# Redesigning an antibody against a ribosome-associated protein

The target was a ribosome-associated protein from the Terrabacteria group, or possibly one domain of it.

Target sequence: MKDVRIETEYIKLGQFLKWVGIADTGAESKELITESKVKVNGQVELRRGKKLRKGDIIELGGNKYRIVD

Starting antibody Fv, with heavy (HC) and light (LC) chains each numbered sequentially: VH: EVQLVESGAEVKKPGSSVKVSCKASGGRYGFNGMSWVRQAPGQGLEWMGRIDVVFDIVRYAQKFQGRVTITADESTSTAYMELSSLRSEDTAVYYCARIVWLTLETPKVYWGQGTTVTVSS VL: QSALTQPASVSGSLGQSVTISCTGTSSNIGGGQPVSWYQQHPGKAPNLMIYDSNRASGVSNRFSGSKSGNTASLTISGLQAEDEADYYCSSYTSNLLVVFGGGTKLTVL

Every structure and binding outcome here was predicted by a model rather than measured.

## HC R28->T/T103->S

HC R28 lay against target W19 and hydrogen-bonded to its backbone, while HC T103 only grazed W19. The model rated the mutant about as likely to bind, and the starting antibody remained the working design. HC T28 made no lasting contact and HC S103 still grazed W19, suggesting the arginine was dispensable in this setting.

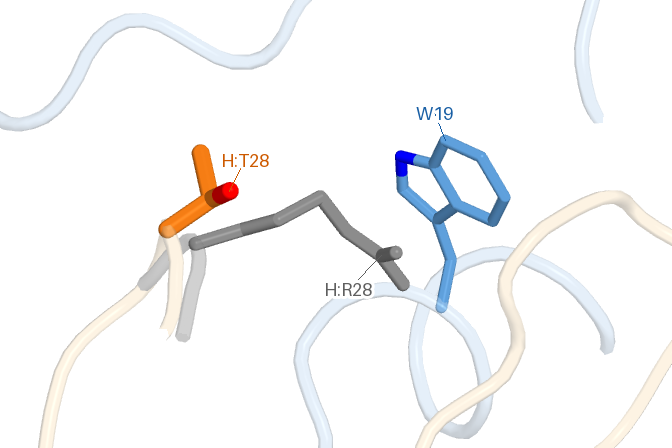
HC R28->T beside target W19, with the old side chain gray, the new one orange and the target blue. The close-ups each come from a single predicted structure, whose polar contacts are dashed; only those that persist from model to model count as bonds in the text.

## HC F55->L/I99->A

HC F55 nestled among target I22, L32, K37, L60 and G61, and HC I99 rested on D24. Predicted binding became far less likely. The model could not place the antibody reliably; leucine may have underfilled the largely hydrophobic patch, though alanine could share the blame.

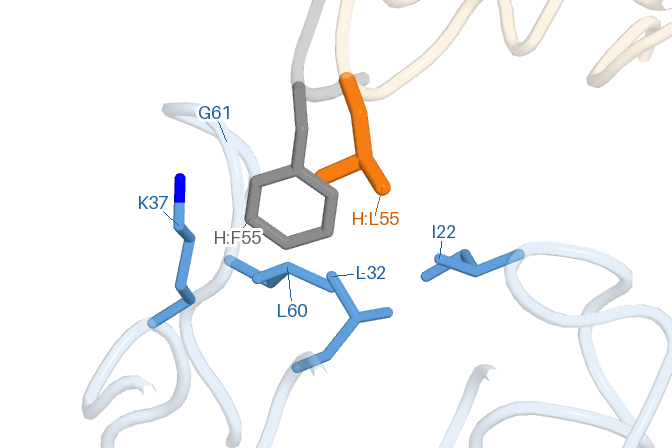
HC F55->L among target I22, L32, K37, L60 and G61.

## HC R28->Y/R50->Y

HC R28 touched target W19, and HC R50 formed salt bridges with D24 and E28. With two tyrosines, the antibody was much less likely to bind, by the model. No reliable structure emerged, but removing a positive charge beside two acidic residues was a plausible cause.

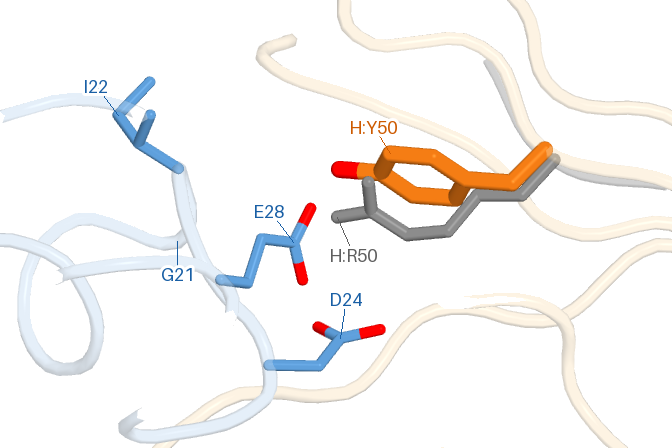
HC R50->Y near target I22, D24 and E28.

## HC Y29->V/I99->R

HC Y29 touched target V4 and V20 and hydrogen-bonded with K2 and R5, while HC I99 leaned on D24. The model found this pair more likely to bind, and both mutations entered the working design.

HC V29 kept only V20, and HC R99 just brushed D24, which gained a hydrogen bond from LC Y92. Extra positive charge near D24 may have helped, but neither mutation was tested alone.

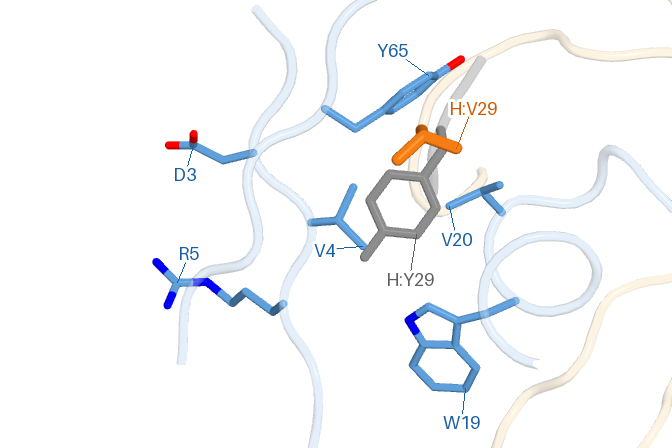
HC Y29->V with target V4, R5 and V20.

## HC N32->W/R99->H

HC N32 hydrogen-bonded to the backbone of target V20 and touched I22; HC R99 skimmed D24. This mutant was less likely to bind in the model. HC W32 only grazed V20 and G21, HC H99 still skimmed D24, and HC V29 lost V20. Tryptophan was perhaps too bulky here.

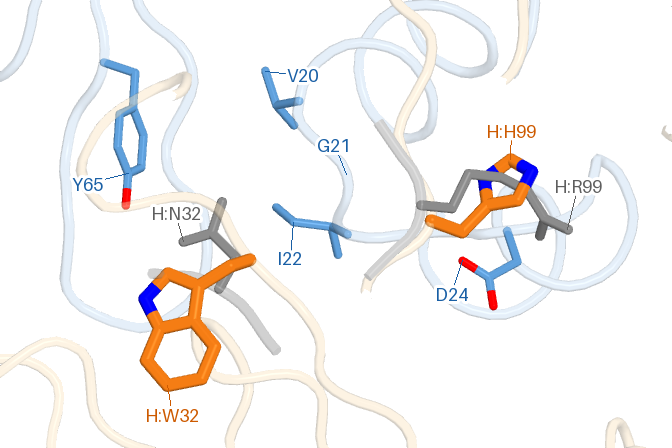
HC N32->W/R99->H around target V20, G21, I22 and D24.

## HC R59->N/L104->F

HC R59 formed a salt bridge with target E31, and HC L104 sat on W19. The predicted chance of binding fell sharply. HC F104 reached T8, I11 and W19, but HC N59 lost contact and HC R50 let go of D24. The lost salt bridges probably outweighed the added packing.

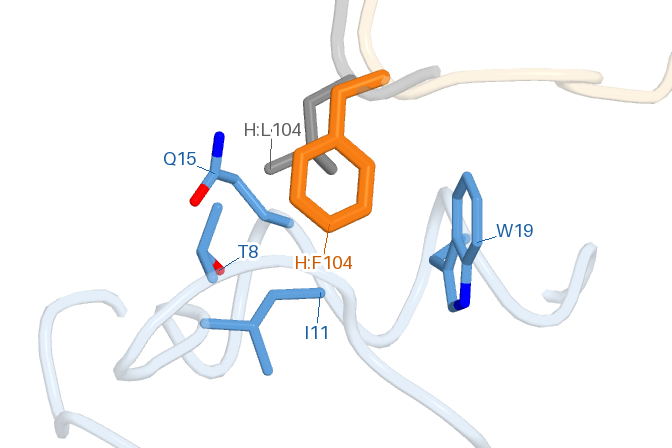
HC L104->F beside target T8, I11, Q15 and W19.

## HC L102->I/LC Y92->S

HC L102 brushed target E7 and W19, while LC Y92 lay against D24 and T25, hydrogen-bonding to D24. The model judged binding less likely. HC I102 still brushed W19, but LC S92 held nothing, and LC Y51 lost its bond to the D24 backbone. Serine's hydroxyl presumably lacked tyrosine's reach.

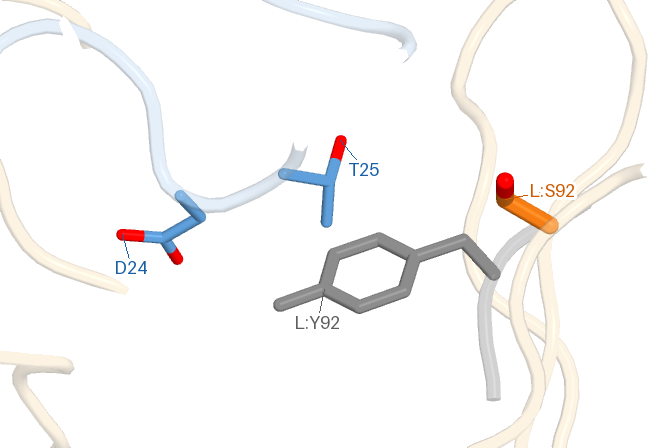
LC Y92->S next to target D24 and T25.

## HC N32->P/G33->S

HC N32 contacted target V20 and I22, whereas HC G33 had no lasting partner. By the model, the mutant was more likely to bind, and it became the working design.

HC P32 settled against target G21, HC S33 hydrogen-bonded to the G21 backbone, and HC V29 gained K2. Proline restricts backbone motion, so it may have steadied the loop while serine supplied a polar anchor.

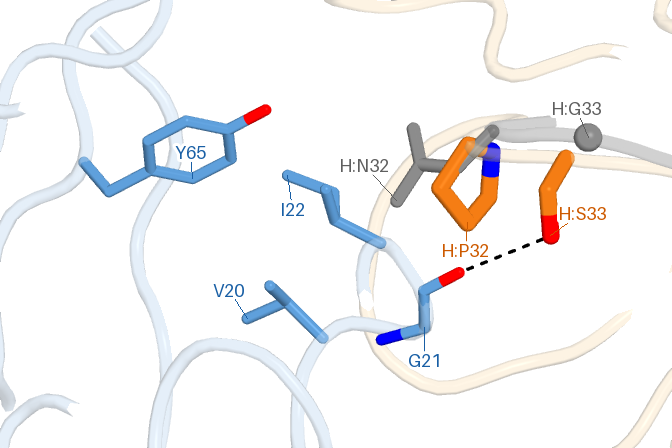
HC N32->P/G33->S along target V20, G21 and I22.

## HC R28->W/LC Y51->T

HC R28 and LC Y51 hydrogen-bonded to the target backbone at W19 and D24, respectively. Replacing both made binding far less likely in the model. Neither new residue kept a contact, and a salt bridge between HC R99 and D24 disappeared. Since an earlier HC R28 replacement was tolerated, the looser hold on D24 seemed the likelier cause.

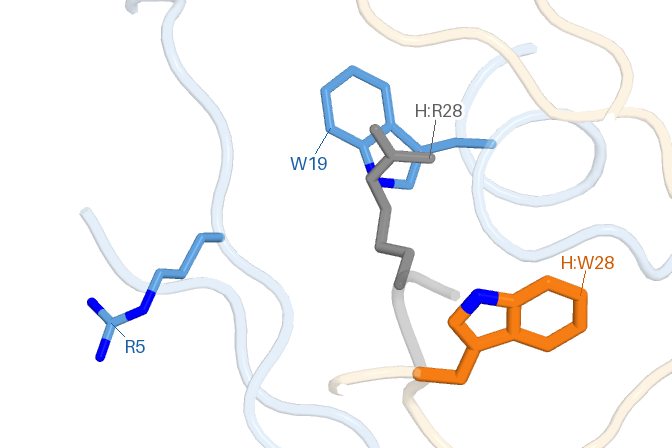
HC R28->W near target R5 and W19.

## HC D52->N/L102->W

HC D52 sat close to the similarly charged target E28, and HC L102 grazed E7 and W19. Binding was predicted to be more likely, so the working design took both mutations.

HC N52 hydrogen-bonded to the backbone of target I22, which HC P32 now touched too, while HC W102 only grazed W19. Trading an acid for a similarly sized amide plausibly relieved repulsion, although the tryptophan may have contributed.

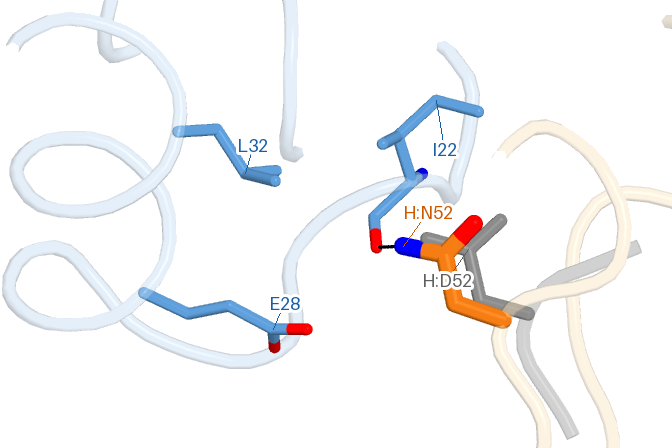
HC D52->N with target I22, E28 and L32.

## HC N52->W/LC P34->L

HC N52 held the backbone of target I22, and LC P34 rested on T25. The model rated this mutant less likely to bind. Both contacts survived and HC W52 added L32, but HC F55 lost G61 and HC R59 traded E31 for E35. The large ring may have displaced its neighbors.

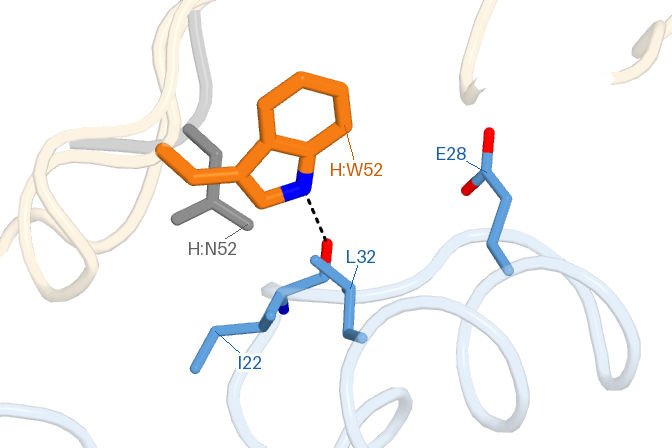
HC N52->W beside target I22, E28 and L32.

## HC V29->I/LC Y92->K

HC V29 touched target K2, V20 and Y65, and LC Y92 engaged D24 and T25. The result was much less likely to bind, by the model. HC I29 kept the same partners, and LC K92 formed a salt bridge with D24, though LC P34 lost T25. These contacts did not explain so large a drop.

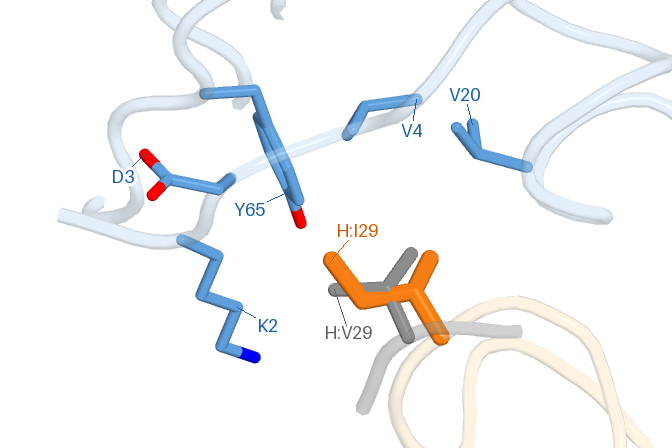
HC V29->I among target K2, V20 and Y65.

## HC R28->L/L104->V

HC R28 and HC L104 shared target W19, and the leucine also reached I11 and Q15. The modeled likelihood of binding dropped steeply. HC L28 lost contact, and HC V104 kept only I11 and Q15. Releasing W19 at both positions may have been costly, even though HC W101 picked it up.

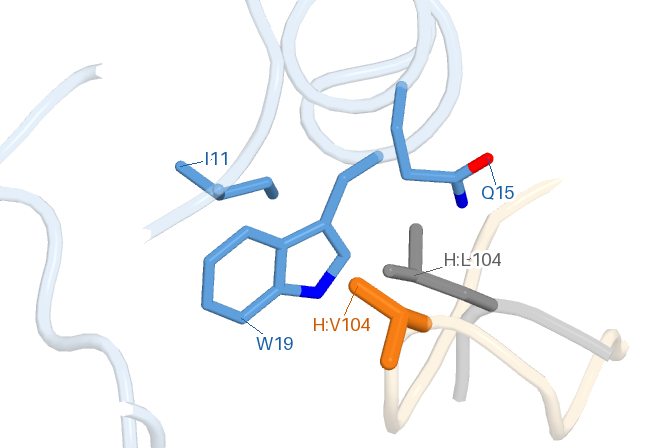
HC L104->V with target I11, Q15 and W19.

## HC R28->T/W101->F

HC R28 held target W19, while HC W101 lay against K18. The model made this pair far less likely to bind. HC T28 lost contact, HC F101 kept K18, and HC V29 slipped off K2 and Y65. The earlier tolerance of HC R28->T cast suspicion on the smaller ring, though the working design had since changed.

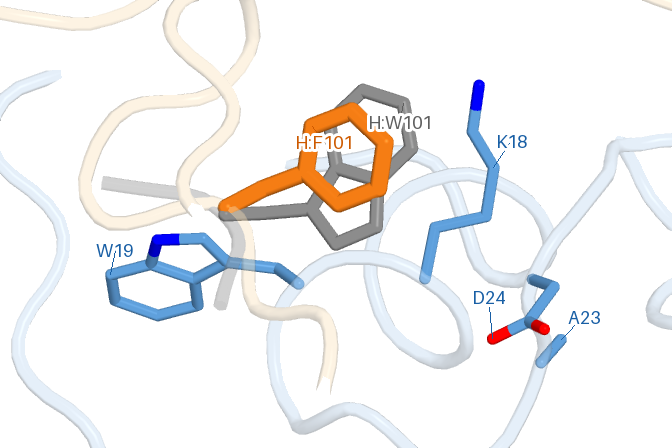
HC W101->F near target K18, W19, A23 and D24.

## HC R28->I/W101->Q

These mutations again replaced the HC partners of target W19 and K18. Binding came out less likely in the prediction. HC I28 had no steady partner, and HC Q101 touched W19 instead of K18. New hydrogen bonds from HC R99 to the A23 and D24 backbone may have softened the loss.

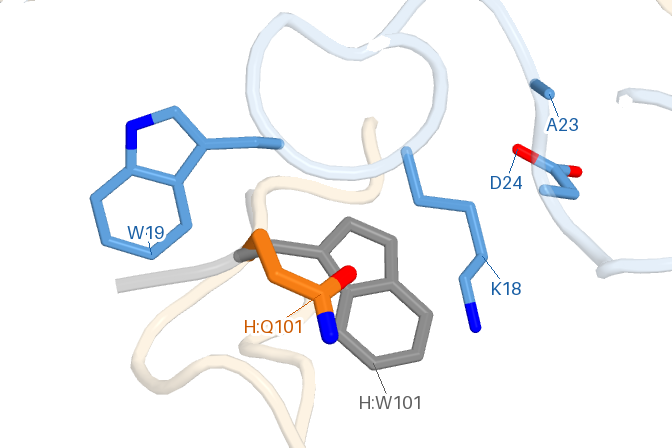
HC W101->Q near target K18, W19, A23 and D24.

## HC V54->T/R59->H

HC V54 touched target I22 and L60, and HC R59 formed salt bridges with E28 and E31. According to the model, the mutant was much less likely to bind. HC T54 kept both partners, but HC H59 kept neither. Histidine, shorter and mostly uncharged, probably could not replace arginine; a hydroxyl in the hydrophobic patch may also have hurt.

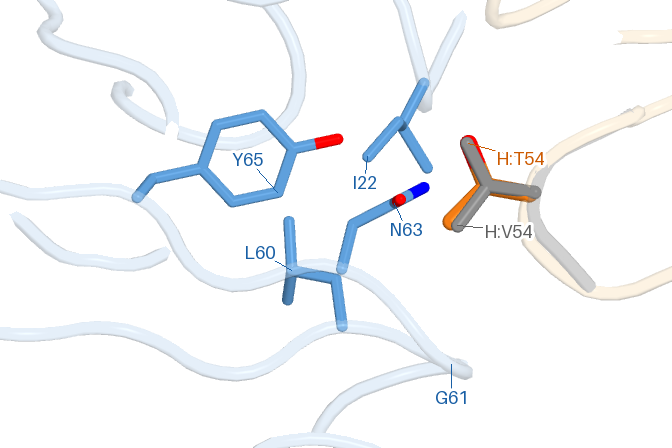
HC V54->T beside target I22, L60 and N63.

## The final design

The best design carried HC Y29->V/N32->P/G33->S/D52->N/I99->R/L102->W with an unchanged LC. By the model, it was far more likely to bind than the starting antibody.

Final sequence: VH: EVQLVESGAEVKKPGSSVKVSCKASGGRVGFPSMSWVRQAPGQGLEWMGRINVVFDIVRYAQKFQGRVTITADESTSTAYMELSSLRSEDTAVYYCARRVWWTLETPKVYWGQGTTVTVSS VL: QSALTQPASVSGSLGQSVTISCTGTSSNIGGGQPVSWYQQHPGKAPNLMIYDSNRASGVSNRFSGSKSGNTASLTISGLQAEDEADYYCSSYTSNLLVVFGGGTKLTVL

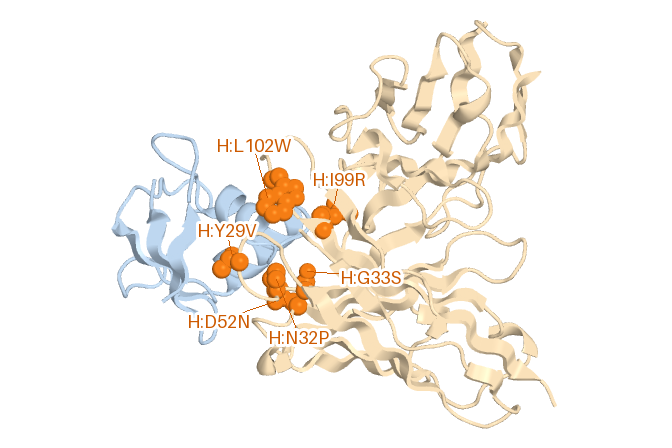
The final complex, with the target pale blue, the antibody pale orange and the mutated side chains as orange spheres.

## What this target wants

Because mutations came in pairs, the preferences of single positions remained inferences. The predictions favored arginines at HC 50, 59 and 99, facing the target's acidic D24, E28 and E31, with a small neutral amide at HC 52. They also favored tyrosines at LC 51 and 92 to hydrogen-bond with D24.

Along target V20 to I22, the model preferred compact residues: HC V29 and P32 for packing, and HC S33 for a hydrogen bond to the backbone. Hydrophobic HC V54 and F55 covered the patch around target I22 and L60, HC W101 lay on K18, and HC L104 and R28 shared W19.

The changes to avoid, by the model, were removing the salt bridges at HC 50 or 59, crowding HC 32 or 52 with tryptophan, shortening HC L104, and replacing the aromatic residues at HC 55, HC 101, LC 51 or LC 92.